The target was a CYTH domain-containing protein.

Target sequence: MMSDQEREVKFYIQDLEAMAERLQAGGADLVRQRTFELNLRFDTAFHELHKSGRLLRLRQDDCARVTFKGNAHVEGGVIARTELEFTVDDFAVARRLFEALGYQVVVSYEKYRRIYRLGDVEVVLDELPLGNYLEIEGPTNALIAGVALLLGLDWSRGITTNYLGLFEIARSKRGFTFNDLTFENFRGLTIQPEDMGVSPADE

Starting nanobody, numbered sequentially along the chain: QLQLVESGGGLVQAGGSLRLSCTASGSPLVMGWFRQGPGKEREFVASILWSTGDTYYVDSVKGRFTISRDNAKNTLYLQMNSLKSEDTAVYYCAAIESISNFRWGHWGKGTRVTVSS

The predicted pose of the binder on its target:
């Protein structure tokens, strides 16, 4: 069985299309075209998953996916954690199953994702209401760092906070009243990297 | 076939300095240093993109170690300053050859560094 260990680093990106061009020039394969994602985050009424650093997510993109992530630790600027992921046939039934087990949707969030592959390393380009991001996921920190060097990314600006954590930072600074991280809720709002305490890695 | 030969290891007192060298038989995409301490798994230390000289370091060596290269000599260096007993290890030179073979696939035989307190 392959390891369930996820290793990744996230970067805020000013110019996502320039990054896509670098990936293609570097020989990366585009393995998934730009695809919309609807993500539902689940927890108990007492926020037991959040309090223990765990998460349960149901995502609709080209298929319905269930993801569980265990406690995270940061090692050399890279987040590492257990990840269990599988597809299901029916998004609505999966949601109802989790609700029947005592979980509830606590937040939804949207993004567009493109996926590139360079050897055993996956590089994703994400477009959120919070801005543009690049994630590097790979089997070792040394390979992840190699890709970051190839892309000219400032490693010191790596982000270990997930998107919902970044949303909470922005909420506390800007005073948003809505719960969900959706493009509709952010219509008319301009979010700067400083609102999440991050800096662009591609400048 | 890319060949890597390390040199420069030795015995040094804590707080001292040592410079490692690695001669490469060609020009890889990325070069780096790894180390393996007694009873430990091999760990990554630092890397350099050969074309630009851009570098990356693990936190435990930042500010103390400097990776560099000399393109004319196809030689990688690791300048190690302010050495600690925890830096005692066999140091390996490694390379990622190309974009089409993007893995740490080439390794030297290693050079031993011993830091005495």
């Amino acid at each position: 069985m392959m390891s369930d260990q996820e290793r990744e680093v996230k970067f805020y990106i000013q110019d996502l299309e320039a990054m896509a061009e670098r990936l293609q020039a570097g020989g990366a394969d585009l393995v998934r075209q730009r695809t919309f994602e609807l993500n539902l985050r689940f927890d108990t009424a007492f926020h037991e998953l959040h309090k223990s650093g765990r998460l349960l997510r149901l995502r609709q993109d080209d298929c319905a996916r269930v993801t569980f992530k265990g406690n995270a630790h940061v090692e050399g600027g890279v987040i590492a954690r257990t990840e269990l992921e599988f597809t299901v046939d029916d998004f609505a039934v999966a949601r109802r199953l989790f609700e029947a087990l005592g979980y509830q949707v606590v937040v939804s969030y949207e993004k567009y994702r493109r996926i590139y592959r360079l050897g055993d390393v996956e590089v994703v380009l994400d477009e959120l209401p919070l801005g543009n991001y690049l994630e590097i996921e790979g089997p070792t920190n040394a390979l992840i760092a190699g890709v970051a060097l190839l892309l000219g990314l400032d490693w010191s600006r790596g982000i270990t906070t997930n998107y919902l954590g970044l949303f909470e930072i922005a909420r506390s600074k800007r005073g948003f009243t809505f719960n969900d991280l959706t493009f509709e809720n952010f219509r008319g709002l301009t979010i700067q990297p400083e609102d999440m305490g991050v800096s662009p890695a591609d400048e | 076939q890319l060949q890597l030969v390390e040199s420069g290891g030795g015995l040094v007192q804590a707080g001292g300095s040592l410079r490692l060298s690695c001669t490469a038989s060609g020009s890889p995409l990325v070069m780096g240093w790894f180390r393996q301490g007694p009873g430990k798994e091999r760990e990554f230390v630092a890397s350099i993109l050969w074309s630009t000289g851009d570098t990356y370091y693990v936190d435990s060596v930042k500010g103390r170690f400097t990776i560099s290269r000399d393109n004319a000599k196809n030689t990688l260096y690791l300048q190690m300053n302010s050495l600690k007993s925890e830096d005692t290890a066999v140091y390996y030179c490694a390379a990622i050859e190309s974009i089409s073979n993007f893995r740490w696939g080439h390794w030297g035989k290693g050079t031993r560094v011993t830091v005495s307190s």

Binding was never measured, and all the structures and effects described here are computed predictions.

The first candidate carried I48E, at the start of the binder's CDR2. One would expect it to bind the target much more weakly than the starting design. I48 had only grazed target L149, yet with glutamate the binder could not be placed reliably. So slight a contact hardly explains the loss; a charge may instead have disturbed the nanobody's own hydrophobic packing.

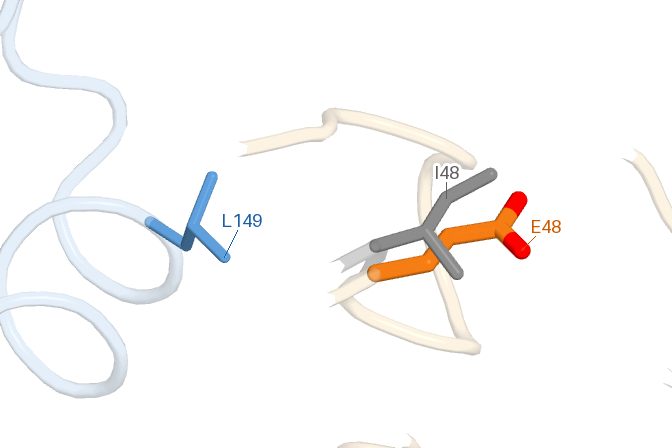
I48E beside target L149, with the old side chain gray, the new one orange and target residues blue. Only one of the repeated predictions is pictured each time, with dashes for its possible hydrogen bonds; the discussion ignores those that don't recur across predictions.

Next came F102L, in CDR3. Its predicted effect on binding was strongly detrimental. The phenylalanine had lain against target L118, on a strand, and L143, G146 and V147, on a helix. Leucine gave no dependable model of the complex, which suggested that hydrophobicity alone could not replace a broad, flat ring.

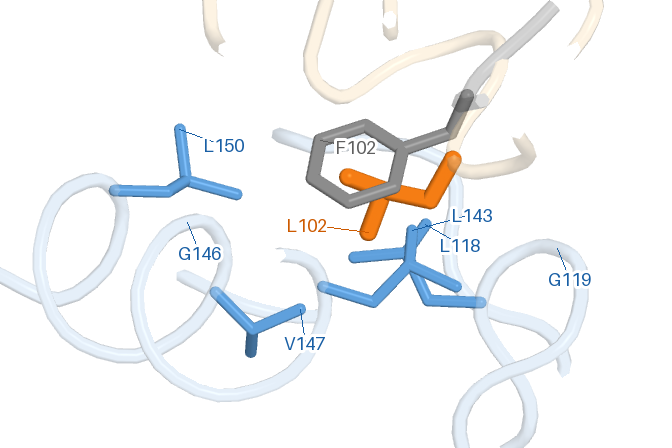
F102L with target L118, G119, L143, G146, V147 and L150.

The binder substitutions T55M and F102I were then combined. The pair was expected to weaken the complex greatly. T55, in CDR2, had been at the fringe of target L149, whereas F102 had bridged strand and helix. The candidate's position on the target was uncertain, and this result alone could not apportion the loss.

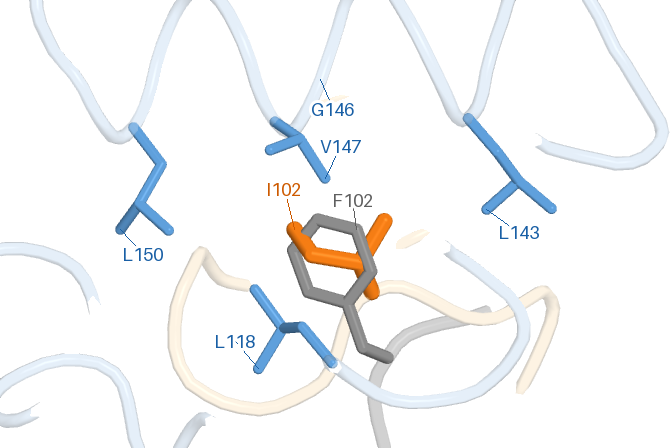
F102I, from the T55M and F102I pair, with target L118, L143, G146, V147 and L150.

Following F102I alone, the modelled complex was far less stable than the incumbent, still the starting design. No convincing interface replaced the ring's contacts, so this substitution was damaging even without T55M. Isoleucine branches close to the backbone and probably could not spread over target G146 as phenylalanine had.

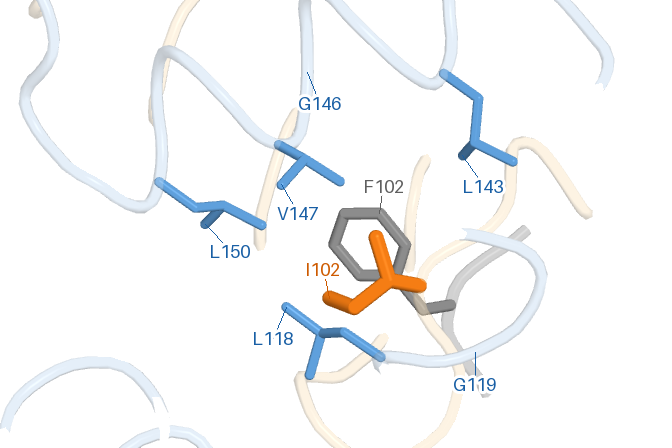
F102I with target L118, G119, L143, G146, V147 and L150.

Another candidate joined L49F with Y56I, in and just after CDR2. One would expect much weaker binding from it than from the incumbent. L49 had rested on target L149 and L150, while Y56 had covered target A145, L149 and W155 and hydrogen-bonded to the backbone of target G76. Isoleucine offers neither ring nor hydroxyl, but with two changes and no trustworthy placement, the cause remained open.

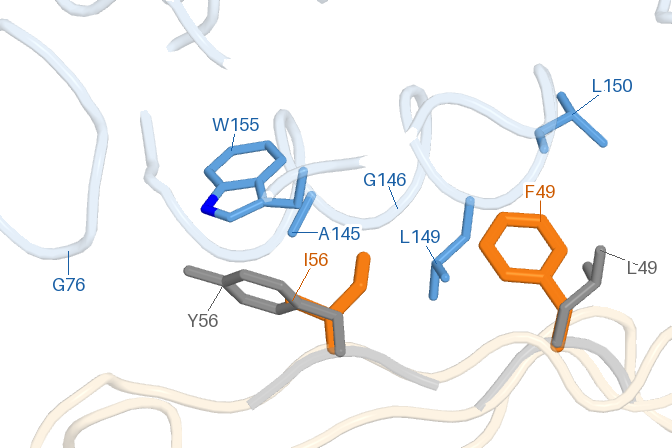
L49F and Y56I superimposed on the incumbent's pose, with target G76, A145, G146, L149, L150 and W155.

The computed effect of binder F102V was severely detrimental. Valine, smaller than leucine or isoleucine, likewise left the binding mode unresolved. It presumably lacked the reach to span target L118 and the helix around G146, where the absence of a side chain leaves room for a ring.

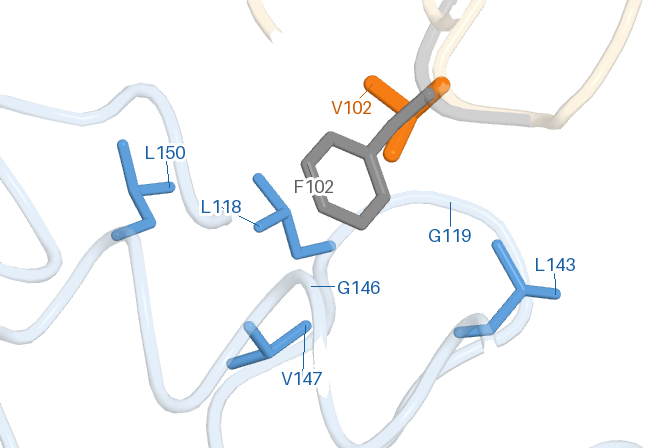
F102V superimposed on the incumbent's pose, with target L118, G119, L143, G146, V147 and L150.

W104L, farther along CDR3, was expected to weaken the complex substantially. Tryptophan had covered target A142 and L143, and the leucine candidate had no well-defined place on the target. An aliphatic side chain may have offered too little flat surface to this end of the helix.

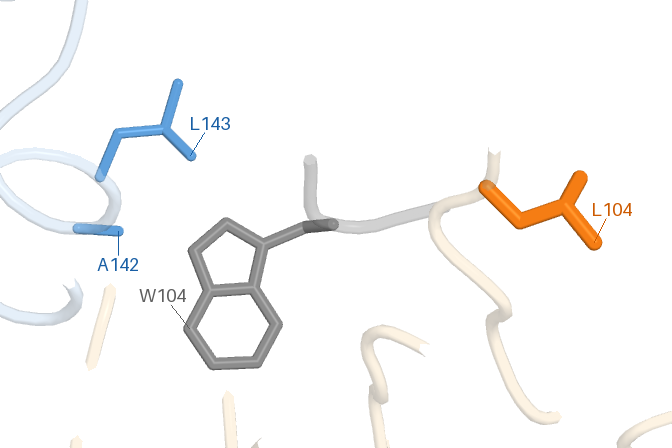
W104L superimposed on the incumbent's pose, with target A142 and L143.

Following L29K, in CDR1, the predicted complex was much less stable. L29 had made a nonpolar contact with target L150, and no reliable arrangement emerged with lysine. Bringing a charge against leucine would cost hydration without supplying a partner, a likely source of the loss.

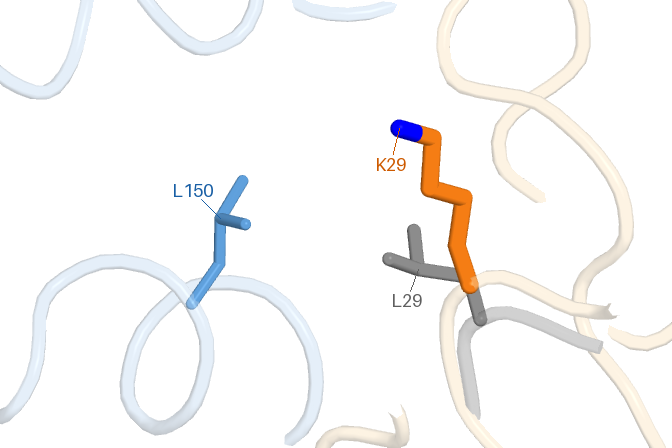
L29K beside target L150.

One would expect the binder's L29R variant to hold the target far more weakly than the incumbent did. The leucine pairing with target L150 again gave way to an uncertain interface. That arginine and lysine fared alike suggested that a long, positively charged side chain was unsuitable here.

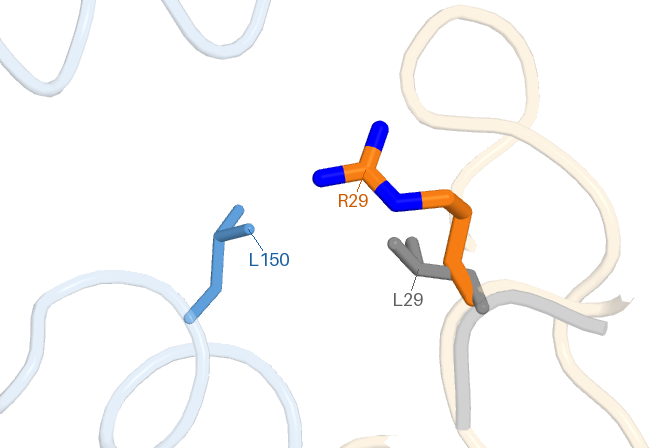
L29R beside target L150.

The effect of L49E, in CDR2, was predicted to be highly detrimental. Leucine had matched the hydrophobic target pair L149 and L150, whereas glutamate yielded no credible complex. Those target side chains could offer a carboxylate no hydrogen bonds, which probably made its burial costly.

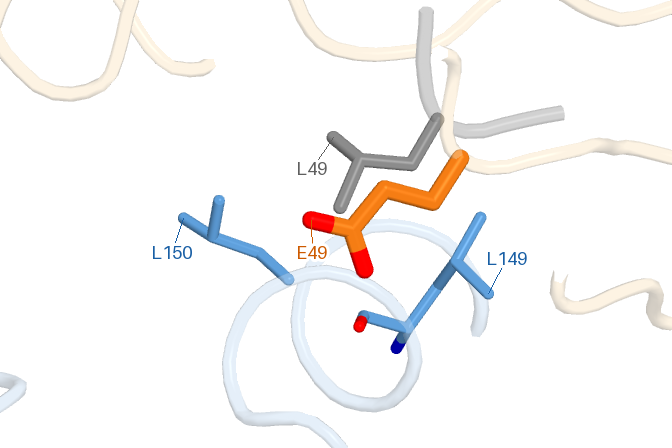
L49E with target L149 and L150.

The next candidate paired S47W, just before CDR2, with F102L. Together they were expected to weaken the complex markedly. S47 had only skimmed target L149, and the new contacts could not be assigned with confidence. Since F102L had been very damaging by itself, little could be learned about the tryptophan.

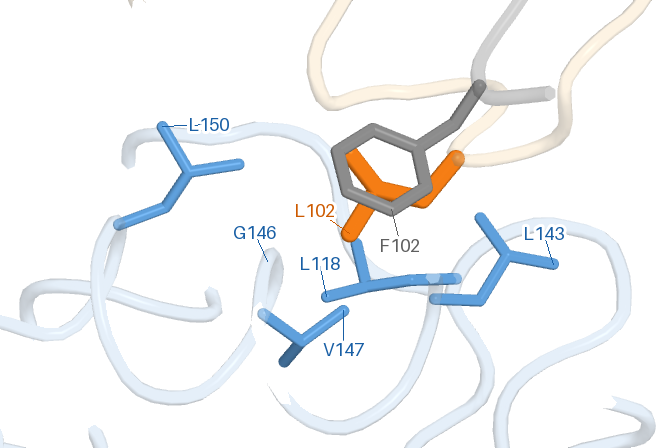
F102L, from the S47W and F102L pair, with target L118, L143, G146, V147 and L150.

Following binder T55L, the modelled complex was less stable, though the drop was smaller than the preceding ones. Threonine had scarcely reached target L149, and leucine left the placement in doubt, so the contacts did not explain the result. The starting design remained the incumbent.

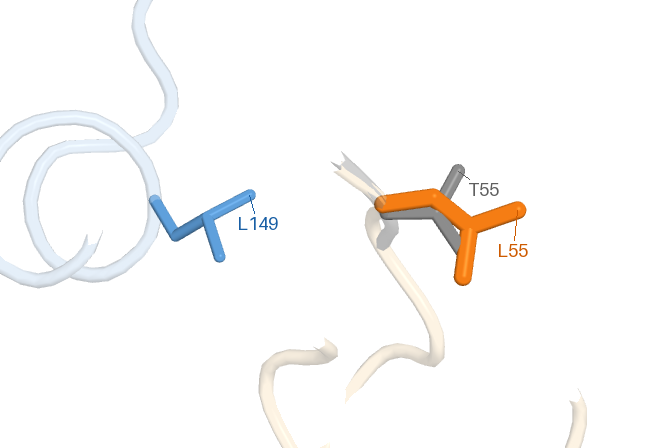
T55L beside target L149.

W104F was then made in CDR3. One would expect this candidate to bind much more tightly, and it became the incumbent. Phenylalanine met the same target residues as tryptophan, A142 and L143, so the gain probably came from better fit. Read alongside W104L, this suggested a site that favored an aromatic face but accommodated a single ring more comfortably than the larger indole.

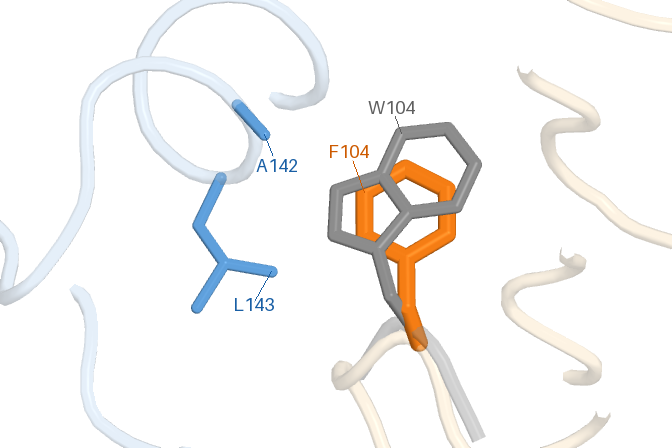
W104F with target A142 and L143.

On the W104F background, the predicted effect of V30S, in CDR1, was strongly detrimental. Valine had lightly brushed target G146, and serine gave no dependable binding mode. A smaller, polar residue may have removed nonpolar cover from the helix or loosened the binder's loop. V30 was retained.

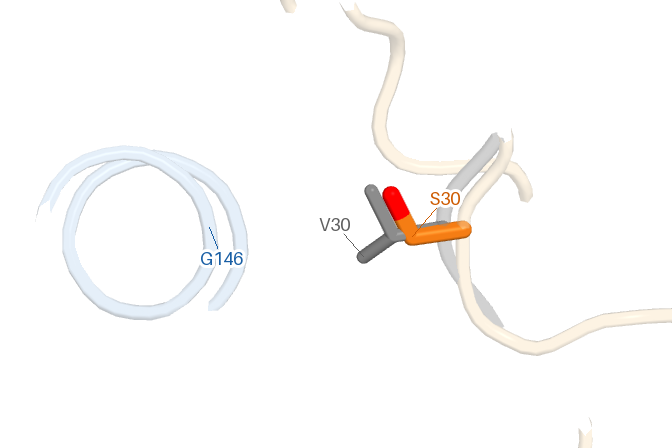
V30S superimposed on the incumbent's pose, with target G146.

Binder L49F, now without Y56I, was expected to weaken the complex greatly. Leucine's fit against target L149 and L150 was replaced by no settled arrangement. Because phenylalanine is also hydrophobic, shape was the likelier problem: a rigid ring may have been too bulky beside the target's leucines.

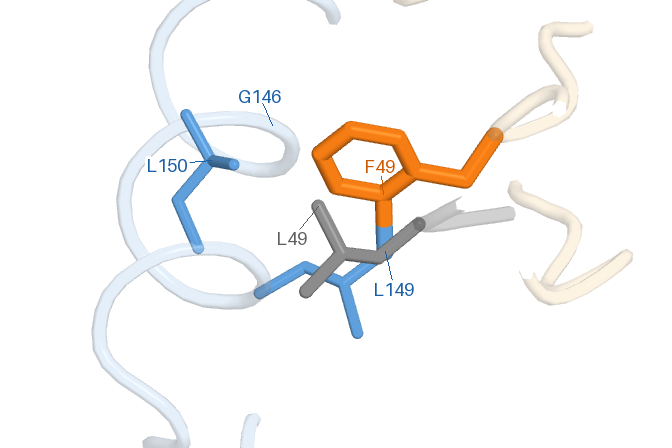
L49F with target G146, L149 and L150.

Following D54S, in CDR2, the computed complex was more stable, and the substitution joined W104F in the incumbent. Aspartate and serine both made only glancing contact with target L149, so no new interaction accounted for the gain. Removing a charge at the rim of a hydrophobic patch was one plausible reason.

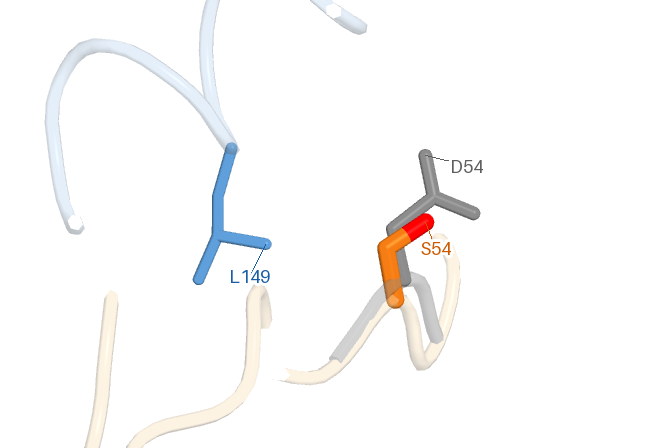
D54S beside target L149.

One would expect the binder's L49M variant to bind more weakly than this incumbent, and it was not kept. Methionine preserved the contacts with target L149 and L150, but its flexible, unbranched chain perhaps fitted them less snugly. Leucine had thus outranked charged, aromatic and flexible replacements.

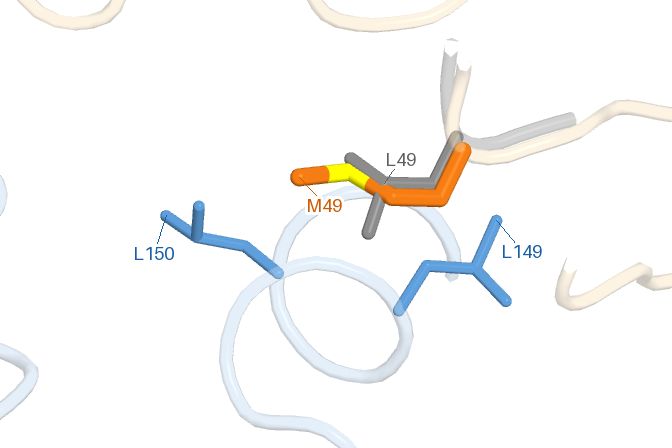
L49M with target L149 and L150.

V30L in CDR1 was combined with I99A in CDR3. Their predicted effect on binding was favorable, and both were kept. V30 had no persistent target contact in the incumbent, whereas the longer leucine settled against target G146. I99 had leaned on target G26, G27 and L150, while alanine only skirted target G26, G27 and L118. New packing on the helix may have outweighed the lost contacts, or alanine may have relieved crowding; neither substitution was tested alone.

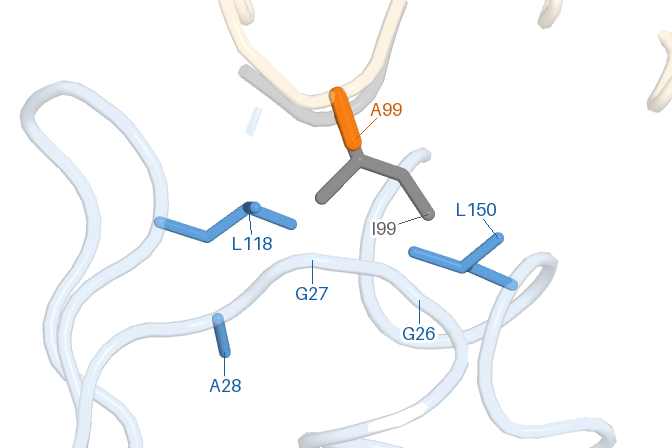
I99A, from the V30L and I99A pair, with target G26, G27, A28, L118 and L150.

The best design overall carried V30L, D54S, I99A and W104F. Its interface was modelled with confidence, and its predicted binding was far better than that of the start.

Final sequence: QLQLVESGGGLVQAGGSLRLSCTASGSPLLMGWFRQGPGKEREFVASILWSTGSTYYVDSVKGRFTISRDNAKNTLYLQMNSLKSEDTAVYYCAAIESASNFRFGHWGKGTRVTVSS

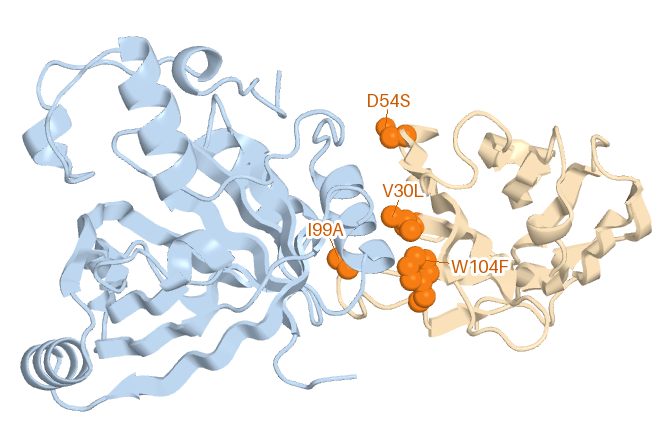
The whole final complex, with the target pale blue, the binder pale orange and side chains that differ from the start as orange spheres.

The predictions favored a close-fitting hydrophobic surface along the target helix from A142 to L150. In the binder's CDR3, that meant phenylalanine at 102, covering target L118, V121, L143, G146 and V147, and at 104, against target A142 and L143. Binder position 49 was best served by leucine, facing target L149 and L150, while L30, favored together with A99, covered target G146. The binder's framework aromatics completed the surface, although none was varied alone: F34 and F44 met target A142, and Y56 met target A145, L149 and W155, without its earlier hydrogen bond. At the binder's rim, serine was preferred to aspartate at 54, and threonine to leucine at 55.

The binder changes that the predictions argued against were positive charge at 29, negative charge at 48 or 49, serine at 30, phenylalanine or methionine at 49, and aliphatic side chains in place of the rings at 102 and 104.